Nanobody side chains at a charged and aromatic site on phosphoribosyl-ATP pyrophosphatase

This site on bacterial phosphoribosyl-ATP pyrophosphatase poses a problem of mixed chemistry. Its helices present tyrosine rings among lysines and acidic side chains, and an adjoining loop exposes backbone polar groups. A binder has to cover the rings while compensating any charge it removes from water. All structures and binding effects described here are computed, and none has been tested by experiment.

Target sequence: MLVEPKGPACHTGSYSCFSSADAGFKESEPDPDRYAILTELQNVIAQREKEMPKDAYTTYLFEKGVDKILKKVGEEAGEVIIAAKNRDPEELKWESADLLYHLLVLLQEQKLPFDEVLSVLKERHSK

Starting nanobody sequence: QVQLAESGGGLVQPGGSLRLSCSASGGELFDYNTGWYRQAPGKQRELVASIVDPILGITNYADSVKGRFTISRDNVEKRVYLEMNNLKPEDTAVYYCNAWTKHTNYWGQGTQVTVSS

The two are predicted to dock like this:
């Protein structure tokens, strides 16, 4: 199902929207575990690799194997590129989520913990 | 090209049950949003049930079938199903399997369901 085409989500009249990084204030306290969804997805993906429930998309991916998972990563990356080129933030949001999901599936298939990827990013940032 | 094939239609008495099945050749159903539409004589084709967002598998139902029909998918059998319970004469129609993405849209040939005493 295609995401409904819409104008910008933020309507400011003559001023630009604030990003979270630009605001310098918080409307309410952010969820301190706002990235916990990544851990939850890792756990769900791992459990589904173990259990292989017949109705789950994850089962389909693991049964098809690494070539299918790689194809999905490439396809979703392509959709992210297209959405960004079209300046479509709603589509970009959805396709970025799909890309991240398939990347986590790939890491699970390869037995590479997501923390290893985070460690590389953390190391680069601190240099 | 993806081709869809429906099966499981037939004649059934009111209150009865049927299970429709959809399979694909030339592609994989789990890559697609999938759904069942129906068309009664003289009526427009209408959505009955769907599974959208293949990752999440979000199901939707027409109000007229909620609680009676169940859409599901099965990666072992490579099929999408519509379980139809407590069938009523107004459920009589040709039922079509539909598979789609942002860029593609495929239909089966349809299977007749007739609910009559």
């Amino acid at each position: 199902m295609l995401v409904e085409p819409k104008g910008p989500a933020c309507h400011t009249g003559s001023y630009s929207c604030f990003s979270s990084a630009d605001a310098g204030f918080k409307e309410s306290e952010p969820d301190p575990d706002r990235y916990a969804i990544l851990t939850e997805l890792q756990n769900v993906i791992a459990q589904r690799e173990k259990e292989m429930p017949k109705d789950a998309y994850t089962t389909y991916l693991f049964e098809k194997g690494v070539d299918k998972i790689l194809k999905k990563v490439g396809e979703e990356a392509g959709e992210v590129i297209i959405a960004a080129k079209n300046r479509d933030p709603e589509e970009l949001k959805w396709e970025s989520a799909d890309l991240l999901y398939h990347l986590l599936v790939l890491l699970q298939e390869q037995k590479l913990p997501f923390d290893e990827v985070l460690s590389v990013l953390k190391e680069r940032h601190s240099k | 090209q993806v081709q869809l094939a429906e099966s499981g239609g037939g004649l059934v008495q009111p209150g009865g049950s049927l299970r429709l099945s959809c399979s694909a050749s030339g592609g994989e159903l789990f890559d697609y949003n999938t759904g069942w539409y129906r068309q009664a004589p003289g009526k427009q084709r209408e959505l009955v049930a769907s599974i959208v967002d293949p990752i999440l598998g979000i199901t939707n139902y027409a109000d007229s079938v909620k609680g009676r029909f169940t859409i599901s998918r099965d990666n072992v059998e490579k099929r999408v199903y519509l379980e139809m319970n407590n069938l009523k004469p107004e459920d009589t129609a040709v039922y079509y399997c539909n598979a789609w993405t942002k860029h593609t849209n495929y239909w089966g040939q349809g299977t007749q369901v007739t609910v009559s005493s």

Numbering is sequential along each chain and follows no antibody scheme. In the starting model, binder CDR1 lies against target Y60, with binder E28 and D31 pairing with target K64 and K68. CDR2 rests on target Y57 and nearby helical residues, while K102 in CDR3 meets target E79, E91 and E95. Framework residues 73 to 75 contact the target loop at K54 and D55. Every swap is in the binder, and each mutant is built on and compared with the template, the best design up to that point.

Mutant 1. Binding of the CDR1 mutant F30Y is modeled, and the result is a loss relative to the template. Binder F30 packs against target D55, Y57 and Y60. The mutant cannot be placed reliably, so poor accommodation of the added hydroxyl is only a possibility. The starting design remains the template.

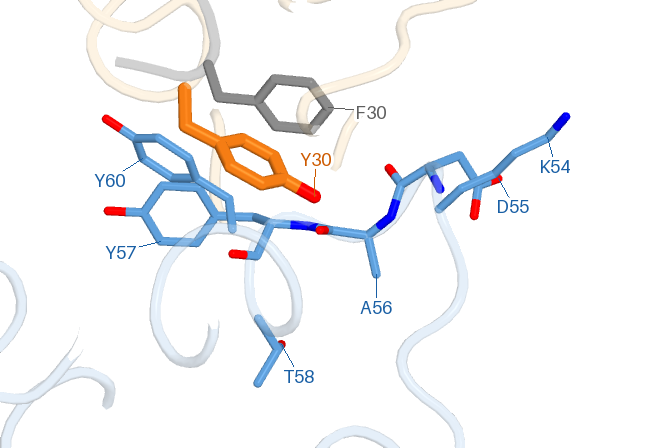
F30Y overlaid on the earlier pose near target D55, Y57 and Y60, with the old side chain gray, the new one orange and target residues blue. Here and below, any dashes link polar atoms that lie close in one sampled model; the description keeps to bonds found in a majority of the models.

Mutant 2. For E28D in CDR1, the model expects binding to rise. The shorter acid keeps the salt bridge to target K64 and the packing on Y60, and adds a hydrogen bond to that tyrosine. The pose shifts, bringing binder F30 against target A56. Aspartate appears to hold its carboxylate where it can serve both the lysine and the tyrosine. E28D enters the template.

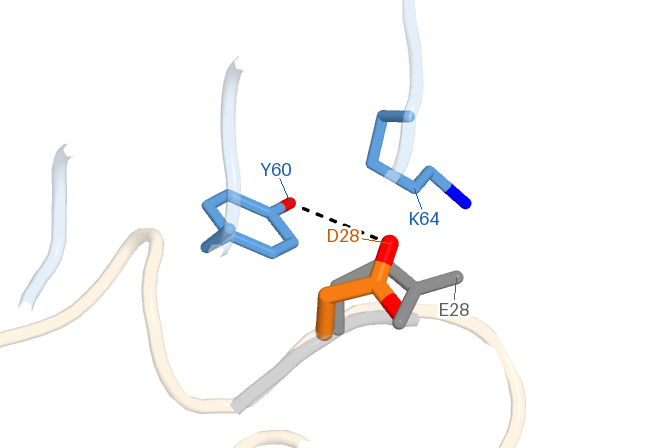
E28D with target Y60 and K64.

Mutant 3. Predicted affinity for the mutant combining D28E, P54Q and K102P goes down sharply. Binder E28 still pairs with target K64 but loses the hydrogen bond to Y60, while Q54 in CDR2 leans more fully on target Y57. Proline at binder 102 gives up the salt bridges to target E79, E91 and E95, and in the shifted pose binder H103 loses its hydrogen bond to target E79. Removing the cation is a plausible cause, although no swap is isolated. The template stands.

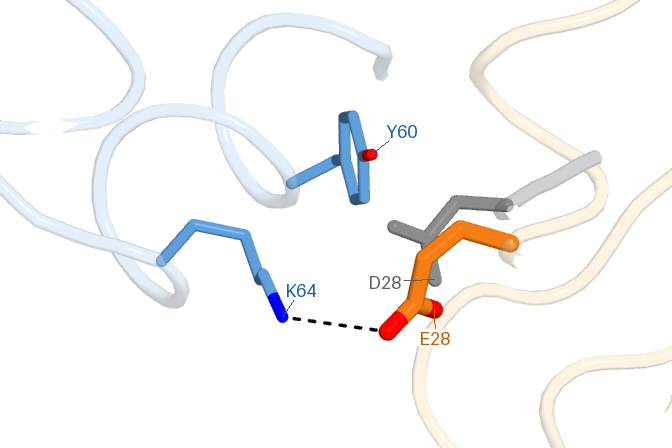
D28E with target Y60 and K64.

Mutant 4. Modeling F30M, T34V and K102R together gives a large loss in binding relative to the template. Of the target residues that F30 covers, methionine retains only Y60. CDR1 position 34 has no lasting contact in either form. Arginine keeps the charge of binder K102 but pairs only with target E91. The pose moves, adding packing elsewhere and breaking the hydrogen bond from binder R73 to the target D55 backbone. Either contact swap could be responsible, and none of the three is kept.

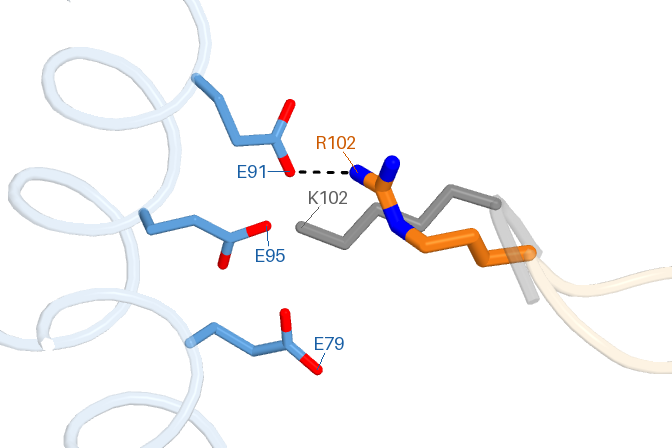
K102R with target E79, E91 and E95.

Mutant 5. For D31H in CDR1, the model expects binding to fall steeply. Binder D31 packs on target Y60, hydrogen-bonds to it and forms a salt bridge with K68. Histidine lacks the negative charge for that bridge, a likely cost, although the mutant's pose is too uncertain to confirm it. D31 stays.

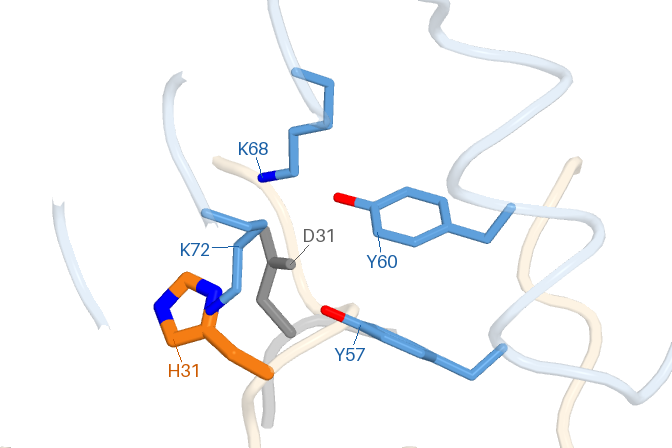
D31H overlaid on the earlier pose near target Y57, Y60, K68 and K72.

Mutant 6. Predicted affinity for the CDR2 mutant I55L goes down. Isoleucine fits against target Y57, D98, Y101 and H102, whereas leucine reaches only the tyrosines. Because the side chains are isomers, the difference probably lies in shape, with branching close to the backbone suiting this surface better. I55 is retained.

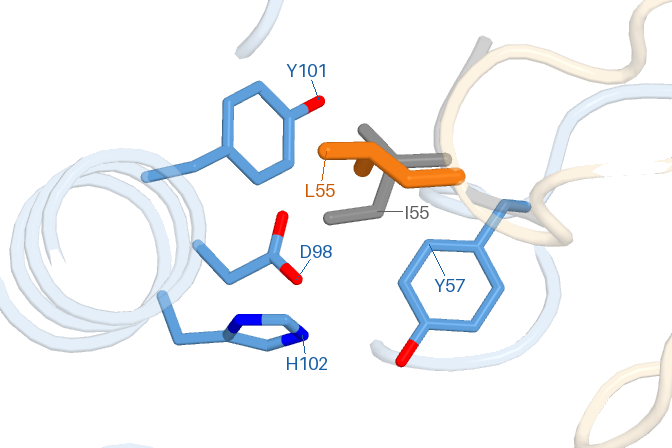
I55L with target Y57, D98, Y101 and H102.

Mutant 7. The computed result for D31Y is a large loss in binding relative to the template. No dependable pose emerges. Tyrosine can hydrogen-bond, but it is bulky and neutral, so it presumably cannot replace the small acid between target Y60 and K68. The template is unchanged.

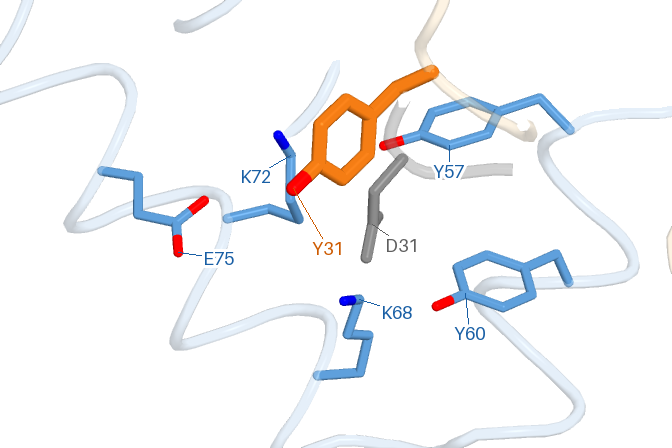
D31Y with target Y57, Y60, K68, K72 and E75.

Mutant 8. For F30P combined with L56S and I58M in CDR2, the model expects binding to rise. Proline packs only on target Y60, and neither CDR2 position makes a steady contact before or after. Binder N75 gains hydrogen bonds to the target backbone at K54 and D55. Against this, binder R73 loses its backbone bond, binder K78 loses a salt bridge to target E63, and binder D53 approaches the like-charged target D98. Proline may stiffen CDR1 usefully, but these mixed changes assign no individual credit. All three swaps enter the template.

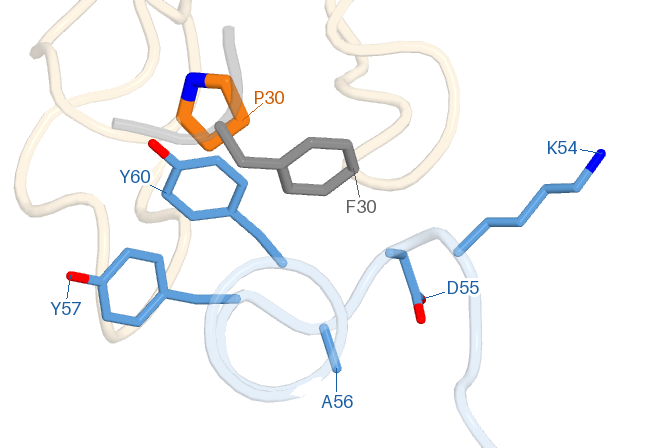
F30P with target K54, D55, A56, Y57 and Y60.

Mutant 9. Predicted affinity for D31H, now on the P30 template, goes down sharply. Histidine only grazes target Y60, K72 and E75, and both the hydrogen bond to Y60 and the salt bridge to K68 disappear. Binder R73 regains its backbone bond while other contacts loosen. The pose supports the inference that position 31 needs its carboxylate, and D31 stays.

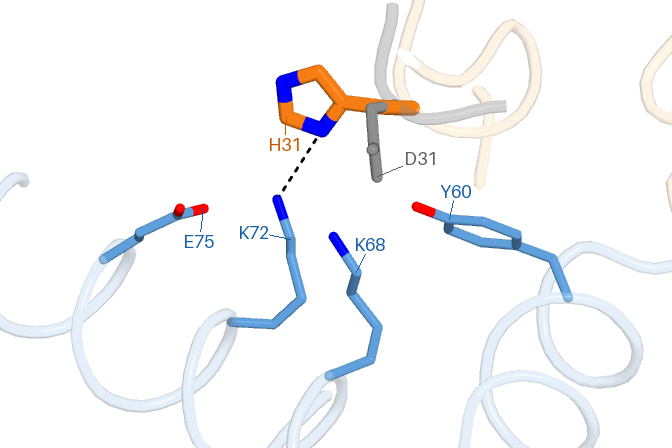
D31H with target Y60, K68, K72 and E75.

Mutant 10. The modeled outcome for M58Y in CDR2 is a gain in binding over the template. Neither side chain touches the target consistently, so direct contacts do not explain it. The pose shifts, restoring the bond from binder R73 to the target D55 backbone. Binder N75 gives up its recently gained hydrogen bonds, and binder I55 leaves target D98. The effect may be indirect, through the conformation of CDR2. M58Y joins the template.

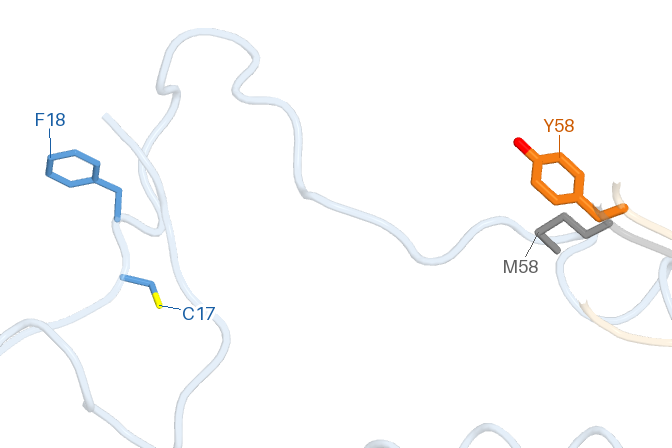
M58Y with target C17 and F18.

Mutant 11. For P30Y, the model expects binding to fall steeply. Tyrosine keeps the packing on target Y60, extends it to Y57 and hydrogen-bonds to the D55 backbone. The pose shifts, however, and binder R73, D74 and N75 lose contacts with target D55, K54 and A56, respectively. The ring seems to gain its contacts at the framework's expense. P30 is retained.

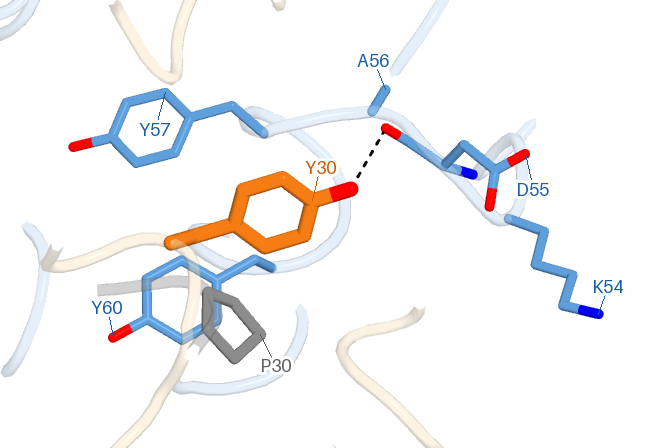
P30Y near target K54, D55, A56, Y57 and Y60, with the old binder overlaid on the new pose.

Mutant 12. Predicted affinity for the mutant carrying D31P, P54Q and H103F drops far below that of the template. The swaps remove the acid that engages target Y60 and K68, the proline resting on target Y57, and the CDR3 histidine that hydrogen-bonds to target E79. The model finds no reliable pose. Earlier single swaps suggest that losing D31 could suffice, leaving the other effects unresolved. None is kept.

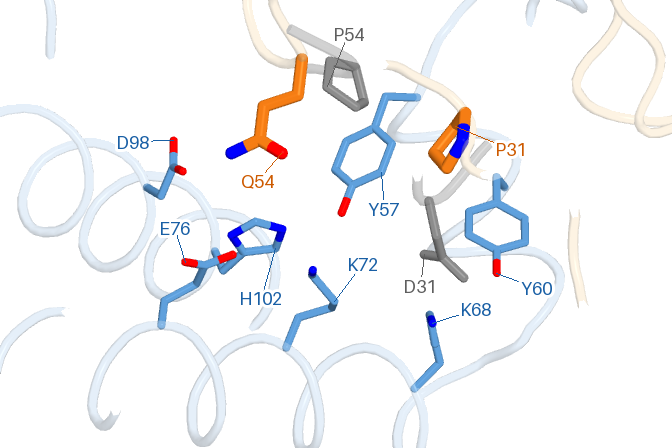
D31P and P54Q overlaid on the earlier pose near target Y57, Y60, K68, D98 and H102.

Mutant 13. Binding of P30V is modeled, and the result is a large loss relative to the template. Valine packs on target Y57 as well as Y60. Binder N75 gains hydrogen bonds to the target loop backbone, while binder R73 loses its own. These exchanges do not account for the size of the loss. Since both a small and a large replacement fare poorly, proline's backbone constraint may matter more than added packing. The template keeps P30.

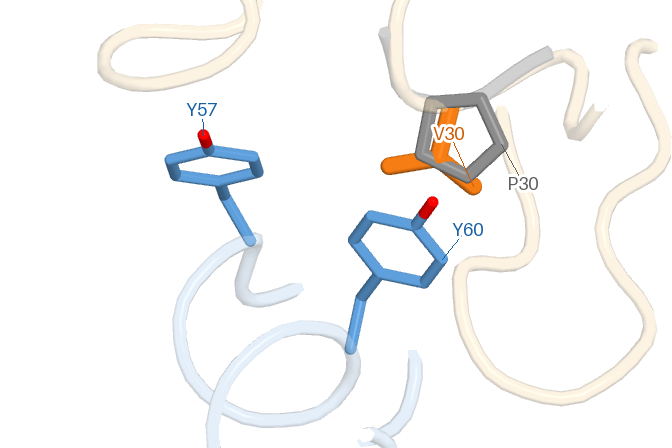
P30V near target Y57 and Y60, with the old binder overlaid on the new pose.

Mutant 14. For D28E, P30S and D31Y together, the model expects binding to fall steeply. The template residues all pack on target Y60, and the aspartates also pair with target K64 and K68. The mutant's placement is uncertain, but it combines two swaps already disfavored individually with removal of the proline. The template stands.

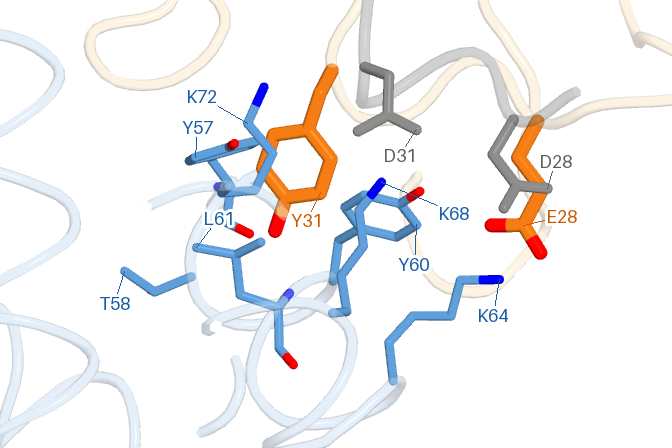
D31Y and D28E overlaid on the earlier pose near target Y60, K64 and K68.

Mutant 15. Predicted affinity for I55K goes down sharply. Lysine preserves the packing on target Y57, Y101 and H102 and adds packing and a salt bridge with D98. A likely explanation is that the new ion pair does not repay the cost of taking a charge out of water among these rings and losing isoleucine's branched shape. I55 stays.

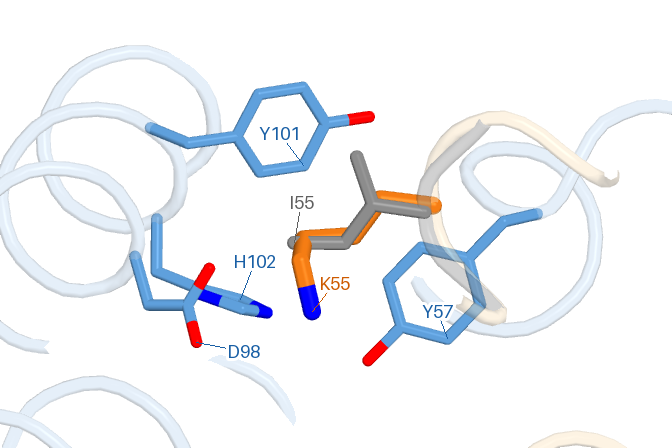
I55K near target Y57, D98, Y101 and H102, with the old binder overlaid on the new pose.

Mutant 16. The computed result for D28N, P30K and D31E together is a large loss in binding relative to the template. Asparagine removes the charge facing target K64, lysine replaces the proline on target Y60, and glutamate lengthens the acid facing target K68. Without a trustworthy pose or separate mutants, these effects cannot be told apart. The swaps are discarded.

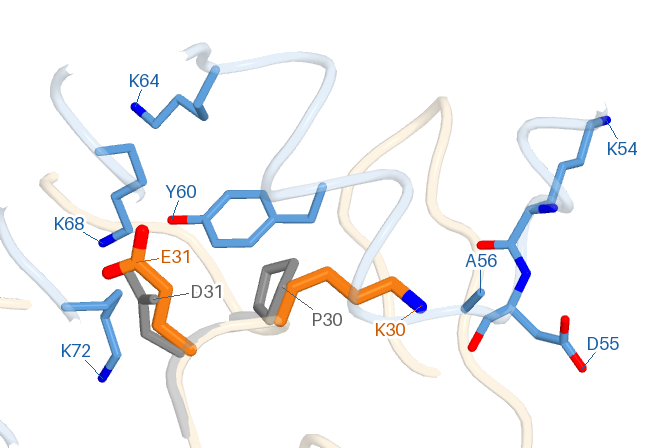
D31E and P30K overlaid on the earlier pose near target Y60, K64 and K68.

The best design overall is mutant 10, which differs from the start by E28D, F30P, L56S and I58Y. Its predicted binding is far better than that of the starting nanobody, and its interface is modeled with confidence.

Final nanobody sequence: QVQLAESGGGLVQPGGSLRLSCSASGGDLPDYNTGWYRQAPGKQRELVASIVDPISGYTNYADSVKGRFTISRDNVEKRVYLEMNNLKPEDTAVYYCNAWTKHTNYWGQGTQVTVSS

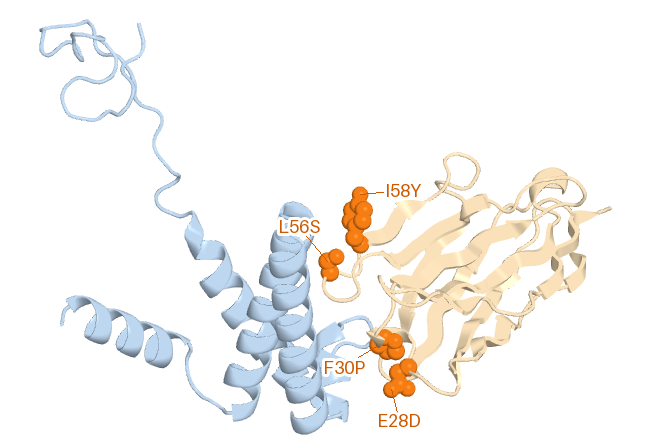
The whole final complex, with the target pale blue, the binder pale orange and side chains that differ from the start as orange spheres.

For this target, the predictions favor short acids at binder 28 and 31, each hydrogen-bonding to target Y60 while pairing with K64 or K68, with proline between them at 30. They favor hydrophobic isoleucine at binder 55, against target Y57, Y101 and H102, and tyrosine over methionine at binder 58, apparently for indirect reasons. The preferred model also keeps binder P54 on target Y57, binder K102 among target E79, E91 and E95, and binder H103 on target E79, although these positions are varied only in combination. Framework residues 73 to 76 hold the target loop from K54 to A56 through packing and backbone hydrogen bonds.

The predictions disfavor a longer acid at binder 28, tyrosine or valine at 30, neutral rings at 31, and leucine or lysine at 55. They also argue against choosing a side chain for its extra contacts alone, since these can come with a displaced framework or a charge in aromatic surroundings.